# A nanobody against a HigB family toxin: mutations round by round

The target is a type II toxin-antitoxin system HigB family toxin from Pseudomonadota, and the binder is a nanobody; residues in both are numbered sequentially along the chains shown.

Target sequence: MTHIISYGSISAFIKKHPGSKTSLNTWYQLTSKNNFPNYNALKEIFPSADVVKNDKGVSLTVFNIHGNKYRLIAAIHYNRNKLYIREILTHDEYDKGKWKSN

Starting nanobody sequence: QVQLVESGGGLVQAGGSLTLSCVASGRTSRLKTMGWFRQAPGKEREFVAAISLSDGSTNYADSVKGRFTISRDDAKNTVYLQMNSLKPEETAVYYCAAMRIDFLQMQPELYAYWGQGTQVTVSS

Predicted starting complex, target first:
């Protein structure tokens, strides 16, 4: 079971973007119910997941939510089964790239 | 490692019927769900229907309920989409897709494999 930190950011994003609710709830259920020893195991459940680096060189994982409409950016500690939600963004906010400096 | 090939698309009059087929080949033992999506020009790809390969349960988009039926033939690794009472706004490229988890979900990002699509044109 993966321990997800910051469920509050999911609730806040759904309030601003109600159309994201089903997809974010599905993401949360699938993520919390599974154990991911590594990135390859993650991609078995989330084939659209990708690894990116921020401006400090930190590896982050990006999930597509509701097709191409939203992005969830997470820091994943595979050795401790913990996932930290860093940001949930619209497609446009993600493309602007401000998440890289946070 | 998995190929999905659609067939059965074409031109049909409004109110008519059409059956699409999707044959899965390769390492198909890992597939748990198969479904259909469609994309009209200038629009986002949208969910049409899905079927569980374990228990045969189905899910349909509201816009097609009662008119479309998804079914499967496990011996042939094939799923079908029977489309009845077709409307001009259902003109689109129809894509077969498959998921490695047993989940009747509408989210395209969970589908690992996709066909190249088959054109359906509904004339008025």
């Amino acid at each position: 079971m993966t321990h997800i930190i910051s469920y509050g950011s999911i609730s806040a994003f759904i309030k601003k973007h109600p159309g994201s609710k089903t997809s974010l709830n599905t993401w949360y259920q699938l993520t919390s119910k599974n154990n991911f020893p590594n990135y390859n195991a993650l991609k078995e459940i989330f084939p659209s997941a990708d690894v990116v680096k921020n401006d400090k060189g930190v590896s982050l994982t990006v999930f597509n939510i509701h097709g191409n409409k939203y992005r969830l950016i997470a820091a994943i500690h595979y050795n401790r089964n913990k996932l930290y939600i860093r940001e949930i963004l619209t497609h446009d906010e993600y493309d602007k790239g401000k998440w890289k400096s946070n | 490692q998995v190929q999905l090939v659609e067939s059965g698309g074409g031109l049909v009059q409004a109110g008519g019927s059409l059956t699409l087929s999707c044959v899965a080949s390769g390492r198909t033992s890992r597939l748990k769900t198969m479904g259909w999506f469609r994309q009209a020009p200038g629009k986002e790809r949208e969910f049409v229907a899905a079927i569980s390969l374990s228990d045969g349960s189905t899910n349909y988009a509201d816009s097609v309920k009662g008119r479309f039926t998804i079914s499967r033939d496990d011996a042939k690794n094939t799923v079908y989409l029977q489309m009845n009472s077709l409307k001009p706004e259902e003109t689109a490229v129809y894509y077969c897709a498959a998921m490695r988890i047993d989940f009747l979900q509408m989210q395209p990002e969970l589908y690992a494999y996709w066909g190249q699509g088959t054109q359906v044109t509904v004339s008025s």

Every structure and every change in binding described here was computed, not measured.

## Round 1: Q107W

Adding Q107W to the nanobody was predicted to make binding weaker. In the starting design, Q107 sat in CDR3, resting against the target's S23 and hydrogen-bonding to its T26. The model could not place the tryptophan with confidence. The likely cost was the loss of glutamine's polar link to T26 with no dependable contact in its place. The starting design stayed the baseline.

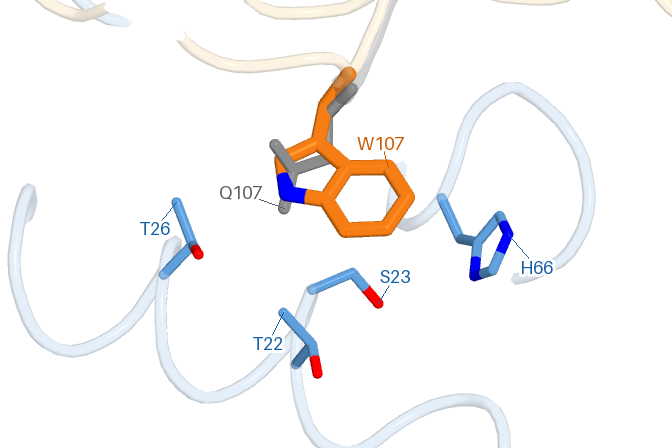
Close-up of Q107W, with the old side chain in gray, the new one in orange and target residues T22, S23, T26 and H66 in blue. Throughout, dashed lines are the polar contacts of just the one model drawn; the text follows the consensus of the predictions, so the two can differ.

## Round 2: A112S

With A112S applied, contact with the target was predicted to weaken. A112, late in CDR3, had lain against the target's P47, a small nonpolar contact. The serine had no reliable modelled position. Its polar hydroxyl probably gained little beside a nonpolar proline. The mutation was dropped, and A112 remained.

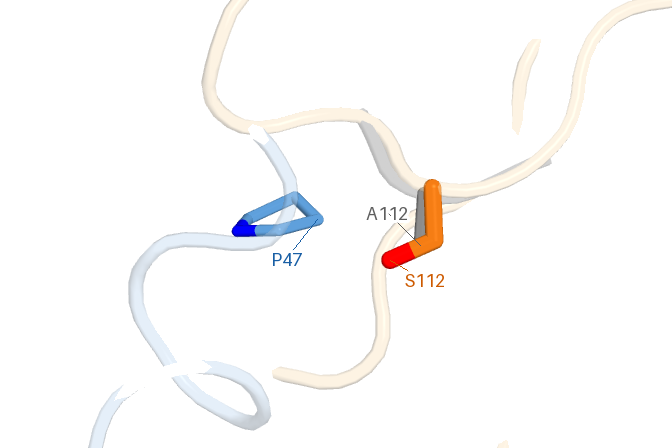
Close-up of A112S beside target residue P47.

## Round 3: F103I

For F103I, the predicted affinity moved up from the baseline. F103, in the middle of CDR3, had packed against T26 and L30 of the target, while the isoleucine made only slight contact with T26. Nearby, the nanobody's Q107 gained contact with the target's H66 but lost its hydrogen bond to T26, and Q105 also lost its contact with T26. A salt bridge between the nanobody's framework E44 and the target's K69 disappeared too. On balance these contacts do not explain the gain. F103I was carried forward as the new baseline.

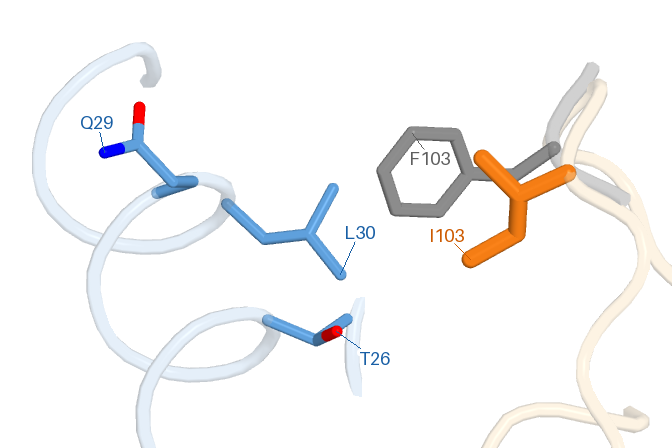
Close-up of F103I with target residues T26, Q29 and L30.

## Round 4: E109L

E109L was predicted to leave the nanobody's hold on the target far looser than the baseline's. E109, in CDR3, used its side chain to hydrogen-bond to the backbone of the target's H66 and G67. Its own backbone bonded to S48, and it also packed against N64 and I65. The leucine could not be placed with confidence. Leucine has neither charge nor hydrogen-bonding groups in its side chain, so it could not replace the links to H66 and G67, which probably mattered. E109 was kept.

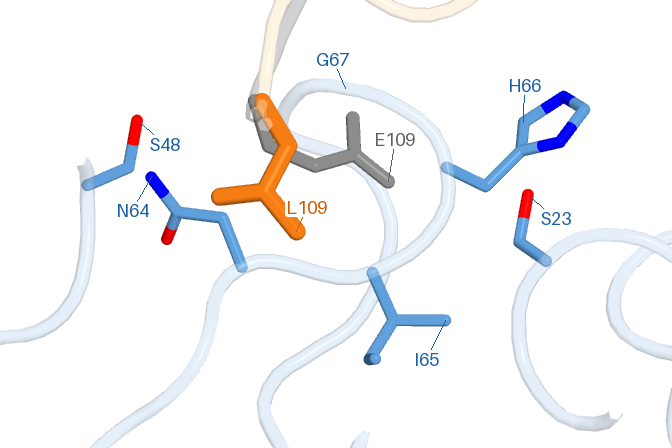
Close-up of E109L, laid onto the earlier design's pose, with target residues S23, S48, N64, I65, H66 and G67.

## Round 5: R100N

Scoring R100N suggested poorer predicted binding to the target. R100, early in CDR3, formed a salt bridge with the target's E44, packed against it, and hydrogen-bonded to the backbone of K43 and E44. The asparagine made only light contact with E44. The loss of positive charge opposite an acidic residue is the likeliest reason. The baseline kept R100.

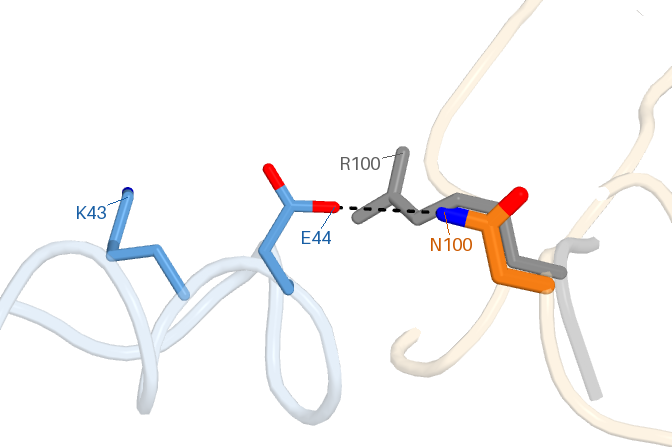
Close-up of R100N with target residues K43 and E44.

## Round 6: I101G

The model suggested that I101G strongly hindered recognition of the target. I101, next to R100 in CDR3, had packed against the target's L30 and I45, two nonpolar residues. Glycine has no side chain to fill that space, and its position was uncertain. In this version of the loop, the lost nonpolar contact may have been costly. I101 stayed in the baseline.

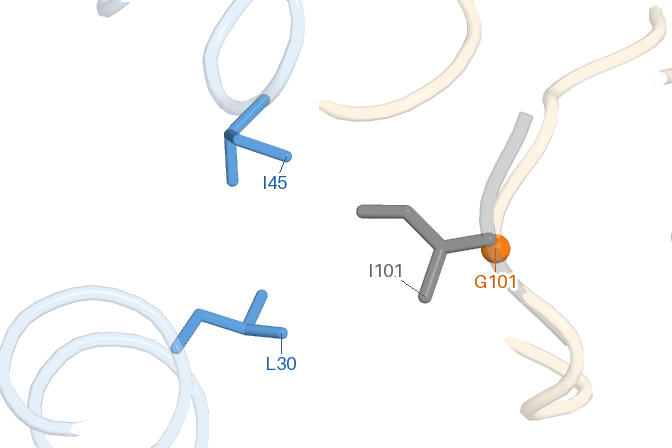
Close-up of I101G, laid onto the earlier design's pose, with target residues L30 and I45.

## Round 7: R100P

Adding R100P to the nanobody was predicted to make binding much weaker. The arginine again began with its salt bridge to the target's E44 and its hydrogen bonds to the backbone of K43 and E44. No trustworthy position emerged for the proline. Proline's side chain is uncharged and cannot hydrogen-bond, so it could supply none of those links, a probable reason for the drop. R100 was retained.

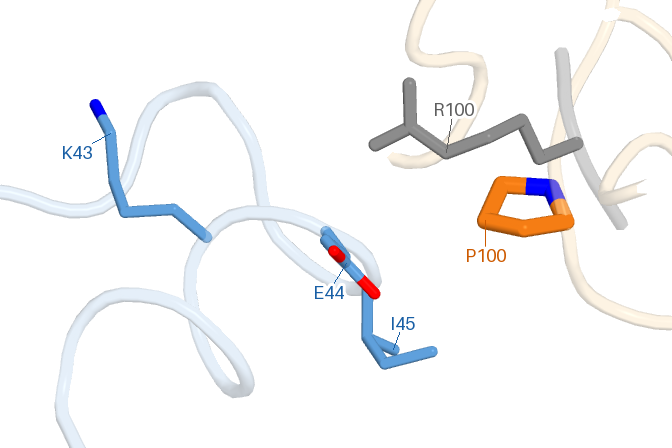
Close-up of R100P with target residues K43, E44 and I45.

## Round 8: R100N + Q107W

With R100N + Q107W applied, contact with the target was predicted to weaken greatly. R100 had its charged contact with the target's E44 to lose, and Q107 its packing against H66. Neither replacement could be positioned confidently. Losing the arginine's charge probably contributed, since R100N alone had already been predicted to weaken this same baseline, but the pair does not show how much each mutation cost. Neither was carried forward.

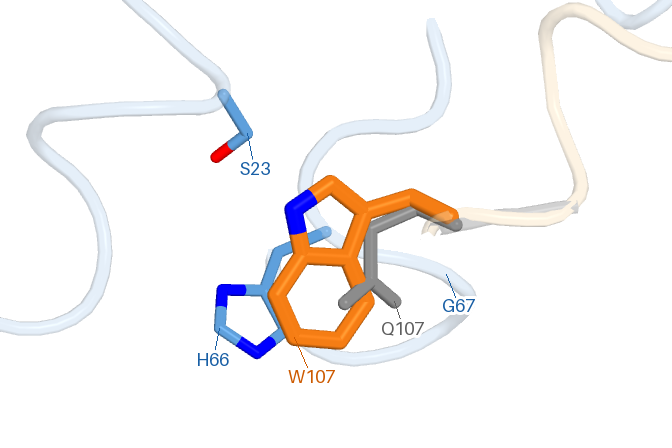
Close-up of the Q107W part of the pair, with target residues S23, H66 and G67.

## Round 9: E109D

For E109D, the predicted affinity fell far below the baseline. E109 reached the backbone of the target's H66 and G67 with its side chain, while its backbone bonded to S48. Aspartate keeps the negative charge but is one carbon shorter, and the model did not settle it in a clear position. Length therefore seems to matter here as well as charge. The glutamate remained.

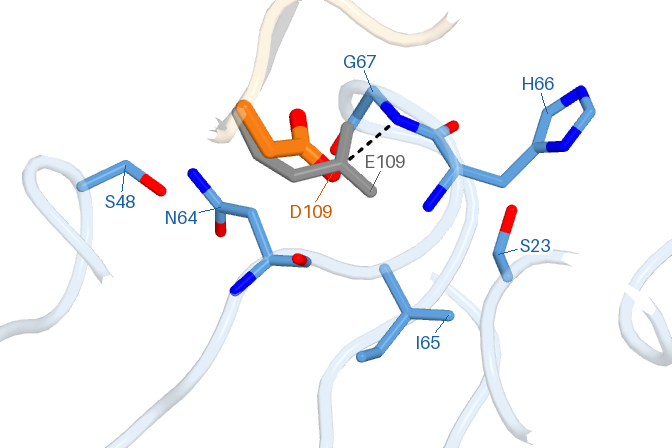
Close-up of E109D with target residues S23, S48, N64, I65, H66 and G67.

## Round 10: Q107W + Y111V

Q107W + Y111V was predicted to leave the nanobody's hold on the target tighter than the baseline's. Q107 had packed only against the target's H66; W107 was now confidently placed against T22, S23, T26 and H66. At position 111, both tyrosine and valine only grazed P47, and A112 lost its contact with that proline. The broad surface of the tryptophan is a plausible source of the gain. Still, Q107W alone had looked worse in the starting design, and Y111V was never tested alone, so the credit belongs to the pair. Both mutations joined F103I in the new baseline.

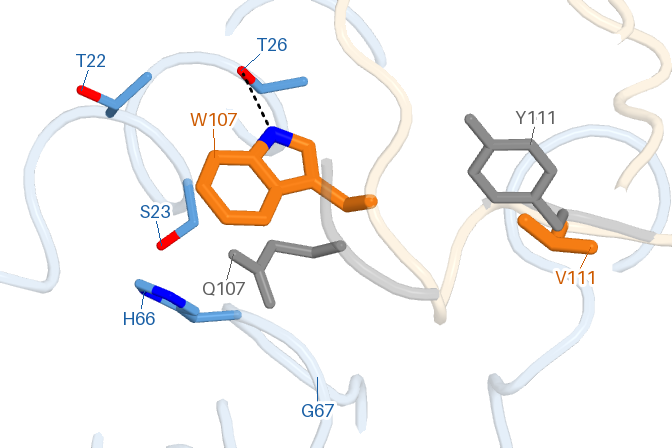
Close-up of Q107W + Y111V with target residues T22, S23, T26, H66 and G67.

## Round 11: R100N

Scoring R100N against the new baseline suggested poorer predicted binding to the target. As before, R100 had a salt bridge with the target's E44 and hydrogen bonds to the backbone of K43 and E44, while N100 only brushed E44. The missing positive charge again offers the simplest explanation, now with W107 and V111 present. R100 was kept.

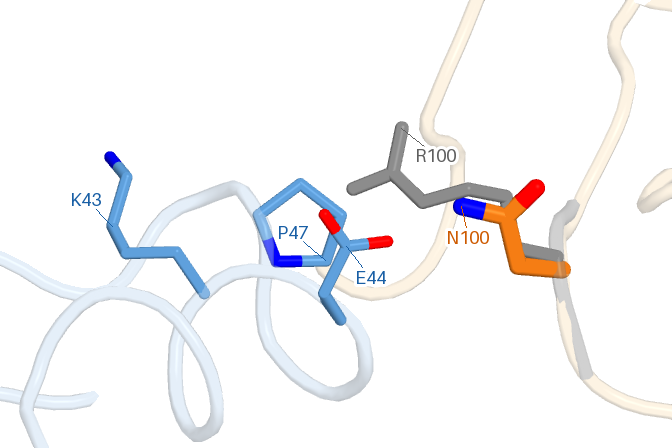
Close-up of R100N with target residues K43, E44 and P47.

## Round 12: V111L

The model suggested that V111L strongly hindered recognition of the target. Valine and leucine both made only marginal contact with the target's P47, so the direct contacts say little about so large a drop. The nanobody's R100 did lose its hydrogen bond to the backbone of K43, though that may be only part of the story. Leucine's extra bulk may have suited the loop less well. V111 stayed.

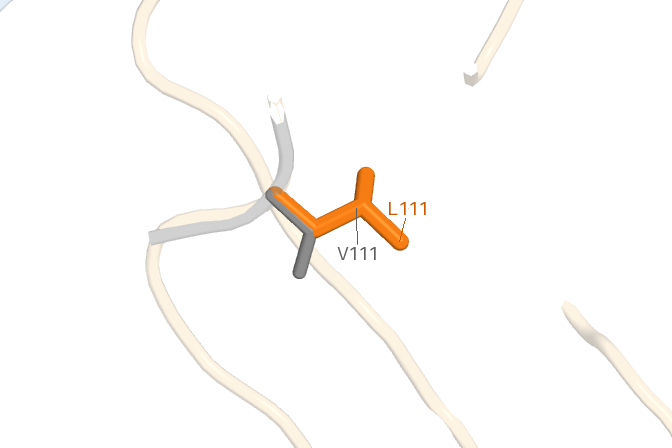
Close-up of V111L, where no target residue lies close enough to be drawn.

## Round 13: E109Y

Adding E109Y to the nanobody was predicted to make binding far weaker. The glutamate's links to S48, H66 and G67 of the target were gone. In their place, the tyrosine side chain hydrogen-bonded to the backbone of S23 and W27 and packed against W27, F46, N64 and I65. These new contacts evidently did not compensate in the model, perhaps because tyrosine lacks glutamate's negative charge. E109 was retained.

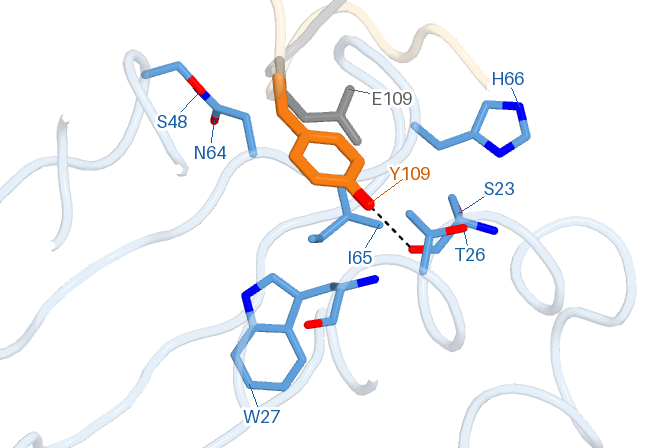
Close-up of E109Y with target residues S23, T26, W27, S48, N64, I65 and H66.

## Round 14: I101G

With I101G applied to the current baseline, contact with the target was predicted to strengthen greatly. I101 had packed against the target's L30 and I45, and glycine only skimmed them. Elsewhere, the backbone of the nanobody's D102 gained a hydrogen bond to K33, and I103 packed against T26 and L30. Against that, R100 lost its bond to the backbone of K43, and P108 lost its contact with G67. Glycine's flexibility may have let the loop settle differently, but the contacts do not show why the same mutation had looked so poor before Q107W + Y111V. I101G was carried forward.

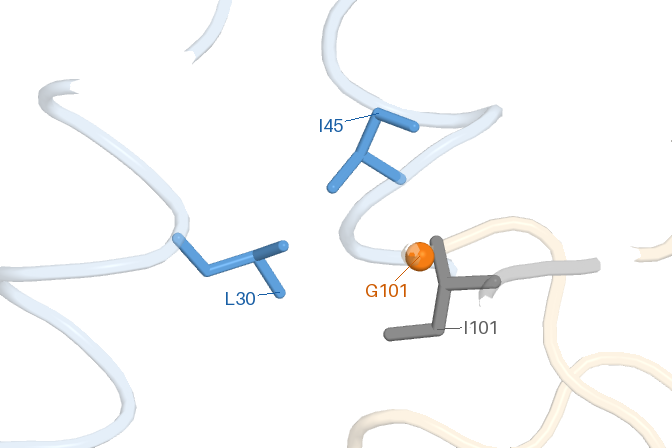
Close-up of I101G with target residues L30 and I45.

## Round 15: D102E

For D102E, the predicted affinity stayed about level with the baseline. At this CDR3 position, the aspartate's backbone hydrogen-bonded to the target's K33, and the glutamate's backbone did the same. Both side chains are acidic, so the similar result is unsurprising. With no clear gain, D102 remained in the baseline.

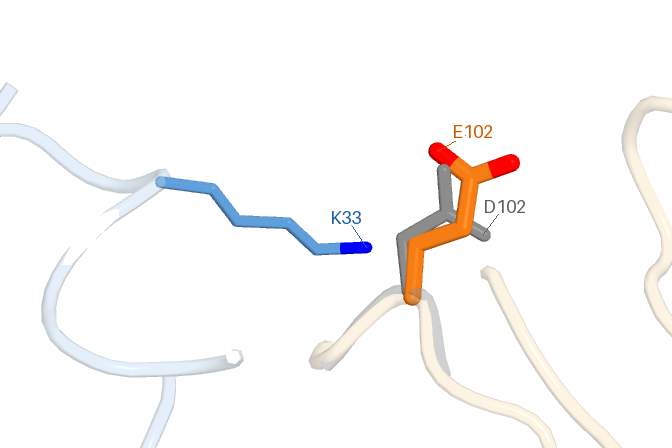
Close-up of D102E with target residue K33.

## Round 16: E109W

E109W was predicted to leave the nanobody's hold on the target far looser than the baseline's. The tryptophan kept the backbone bond to S48 and packed against S23, W27, F46, N64, I65 and H66. What it lost was the glutamate side chain's pair of hydrogen bonds to the backbone of H66 and G67. Aromatic surface was apparently no substitute for an acidic group here. E109 stayed.

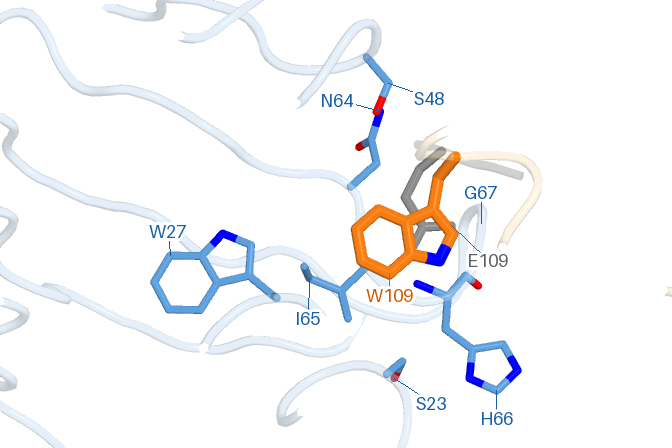
Close-up of E109W with target residues S23, W27, S48, N64, I65, H66 and G67.

## Round 17: D102L + L110T

Scoring D102L + L110T suggested far poorer predicted binding to the target. D102 lost its backbone bond to the target's K33, and the new leucine only touched L30 lightly. T110 still packed against L30 and F46, as L110 had, and I103 gained contact with Q29. Threonine is smaller and more polar than leucine, which may suit those nonpolar neighbors less well, but the drop cannot be divided between the two mutations. Neither was kept.

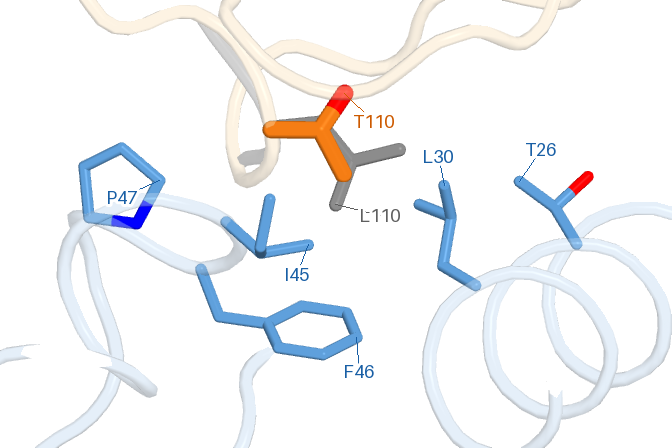
Close-up of the L110T part of the pair, with target residues T26, L30, I45, F46 and P47.

## Round 18: E109H

The model suggested that E109H strongly hindered recognition of the target. The histidine held the backbone bond to S48, and its side chain hydrogen-bonded to the backbone of N64 and G67 while packing against N64, I65, H66 and G67. The glutamate's link to the backbone of H66 was lost, as was W107's hydrogen bond to T26. Histidine does not carry glutamate's negative charge, a likely handicap even with so many contacts preserved. E109 remained.

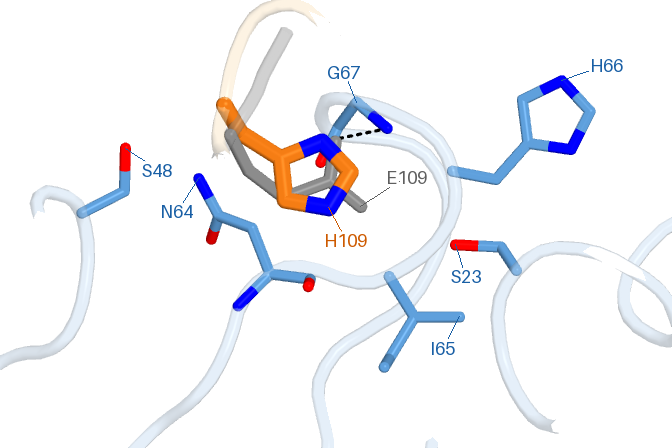
Close-up of E109H with target residues S23, S48, N64, I65, H66 and G67.

## The resulting design

The best predicted design carried F103I, Q107W, Y111V and I101G, and its computed binding was far better than the starting design's.

Final nanobody sequence: QVQLVESGGGLVQAGGSLTLSCVASGRTSRLKTMGWFRQAPGKEREFVAAISLSDGSTNYADSVKGRFTISRDDAKNTVYLQMNSLKPEETAVYYCAAMRGDILQMWPELVAYWGQGTQVTVSS

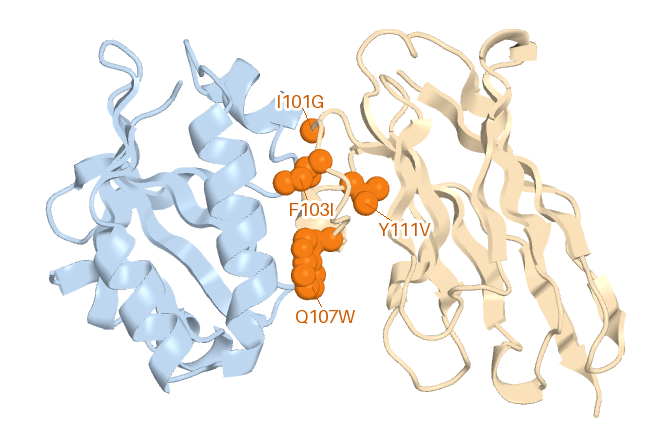
The whole final complex, with the target in pale blue, the nanobody in pale orange and the side chains that differ from the start shown as orange spheres.

## What this target wants from a binder

The predictions favor a CDR3 that anchors at both ends of the site. At position 109, they favor glutamate specifically, facing the target's S48, H66 and G67. Shortening it to aspartate, or replacing it with leucine, tyrosine, tryptophan or histidine, was predicted to be very costly, so extra packing or a different set of hydrogen bonds should not be expected to make up for it. At position 100, they favor arginine opposite the target's E44; asparagine and proline both looked worse.

Between those anchors, the lessons depend more on context. Tryptophan at 107 can cover T22, S23, T26 and H66, but it was favored only alongside Y111V and after F103I. Isoleucine at 103 was preferred to phenylalanine, and valine at 111 to leucine, though contacts explain neither well. Glycine at 101 was favored only in the later loop, so it is worth retesting whenever its neighbors change.

Position 102 tolerated either acidic residue, each keeping the backbone bond to K33. Leucine at 110 remains the safer choice beside L30 and F46, though its replacement was tested only together with D102L. Serine at 112 looked unfavorable, but only in the starting design. R30, which also forms a predicted salt bridge with the target's E44, was never varied, so its importance remains open.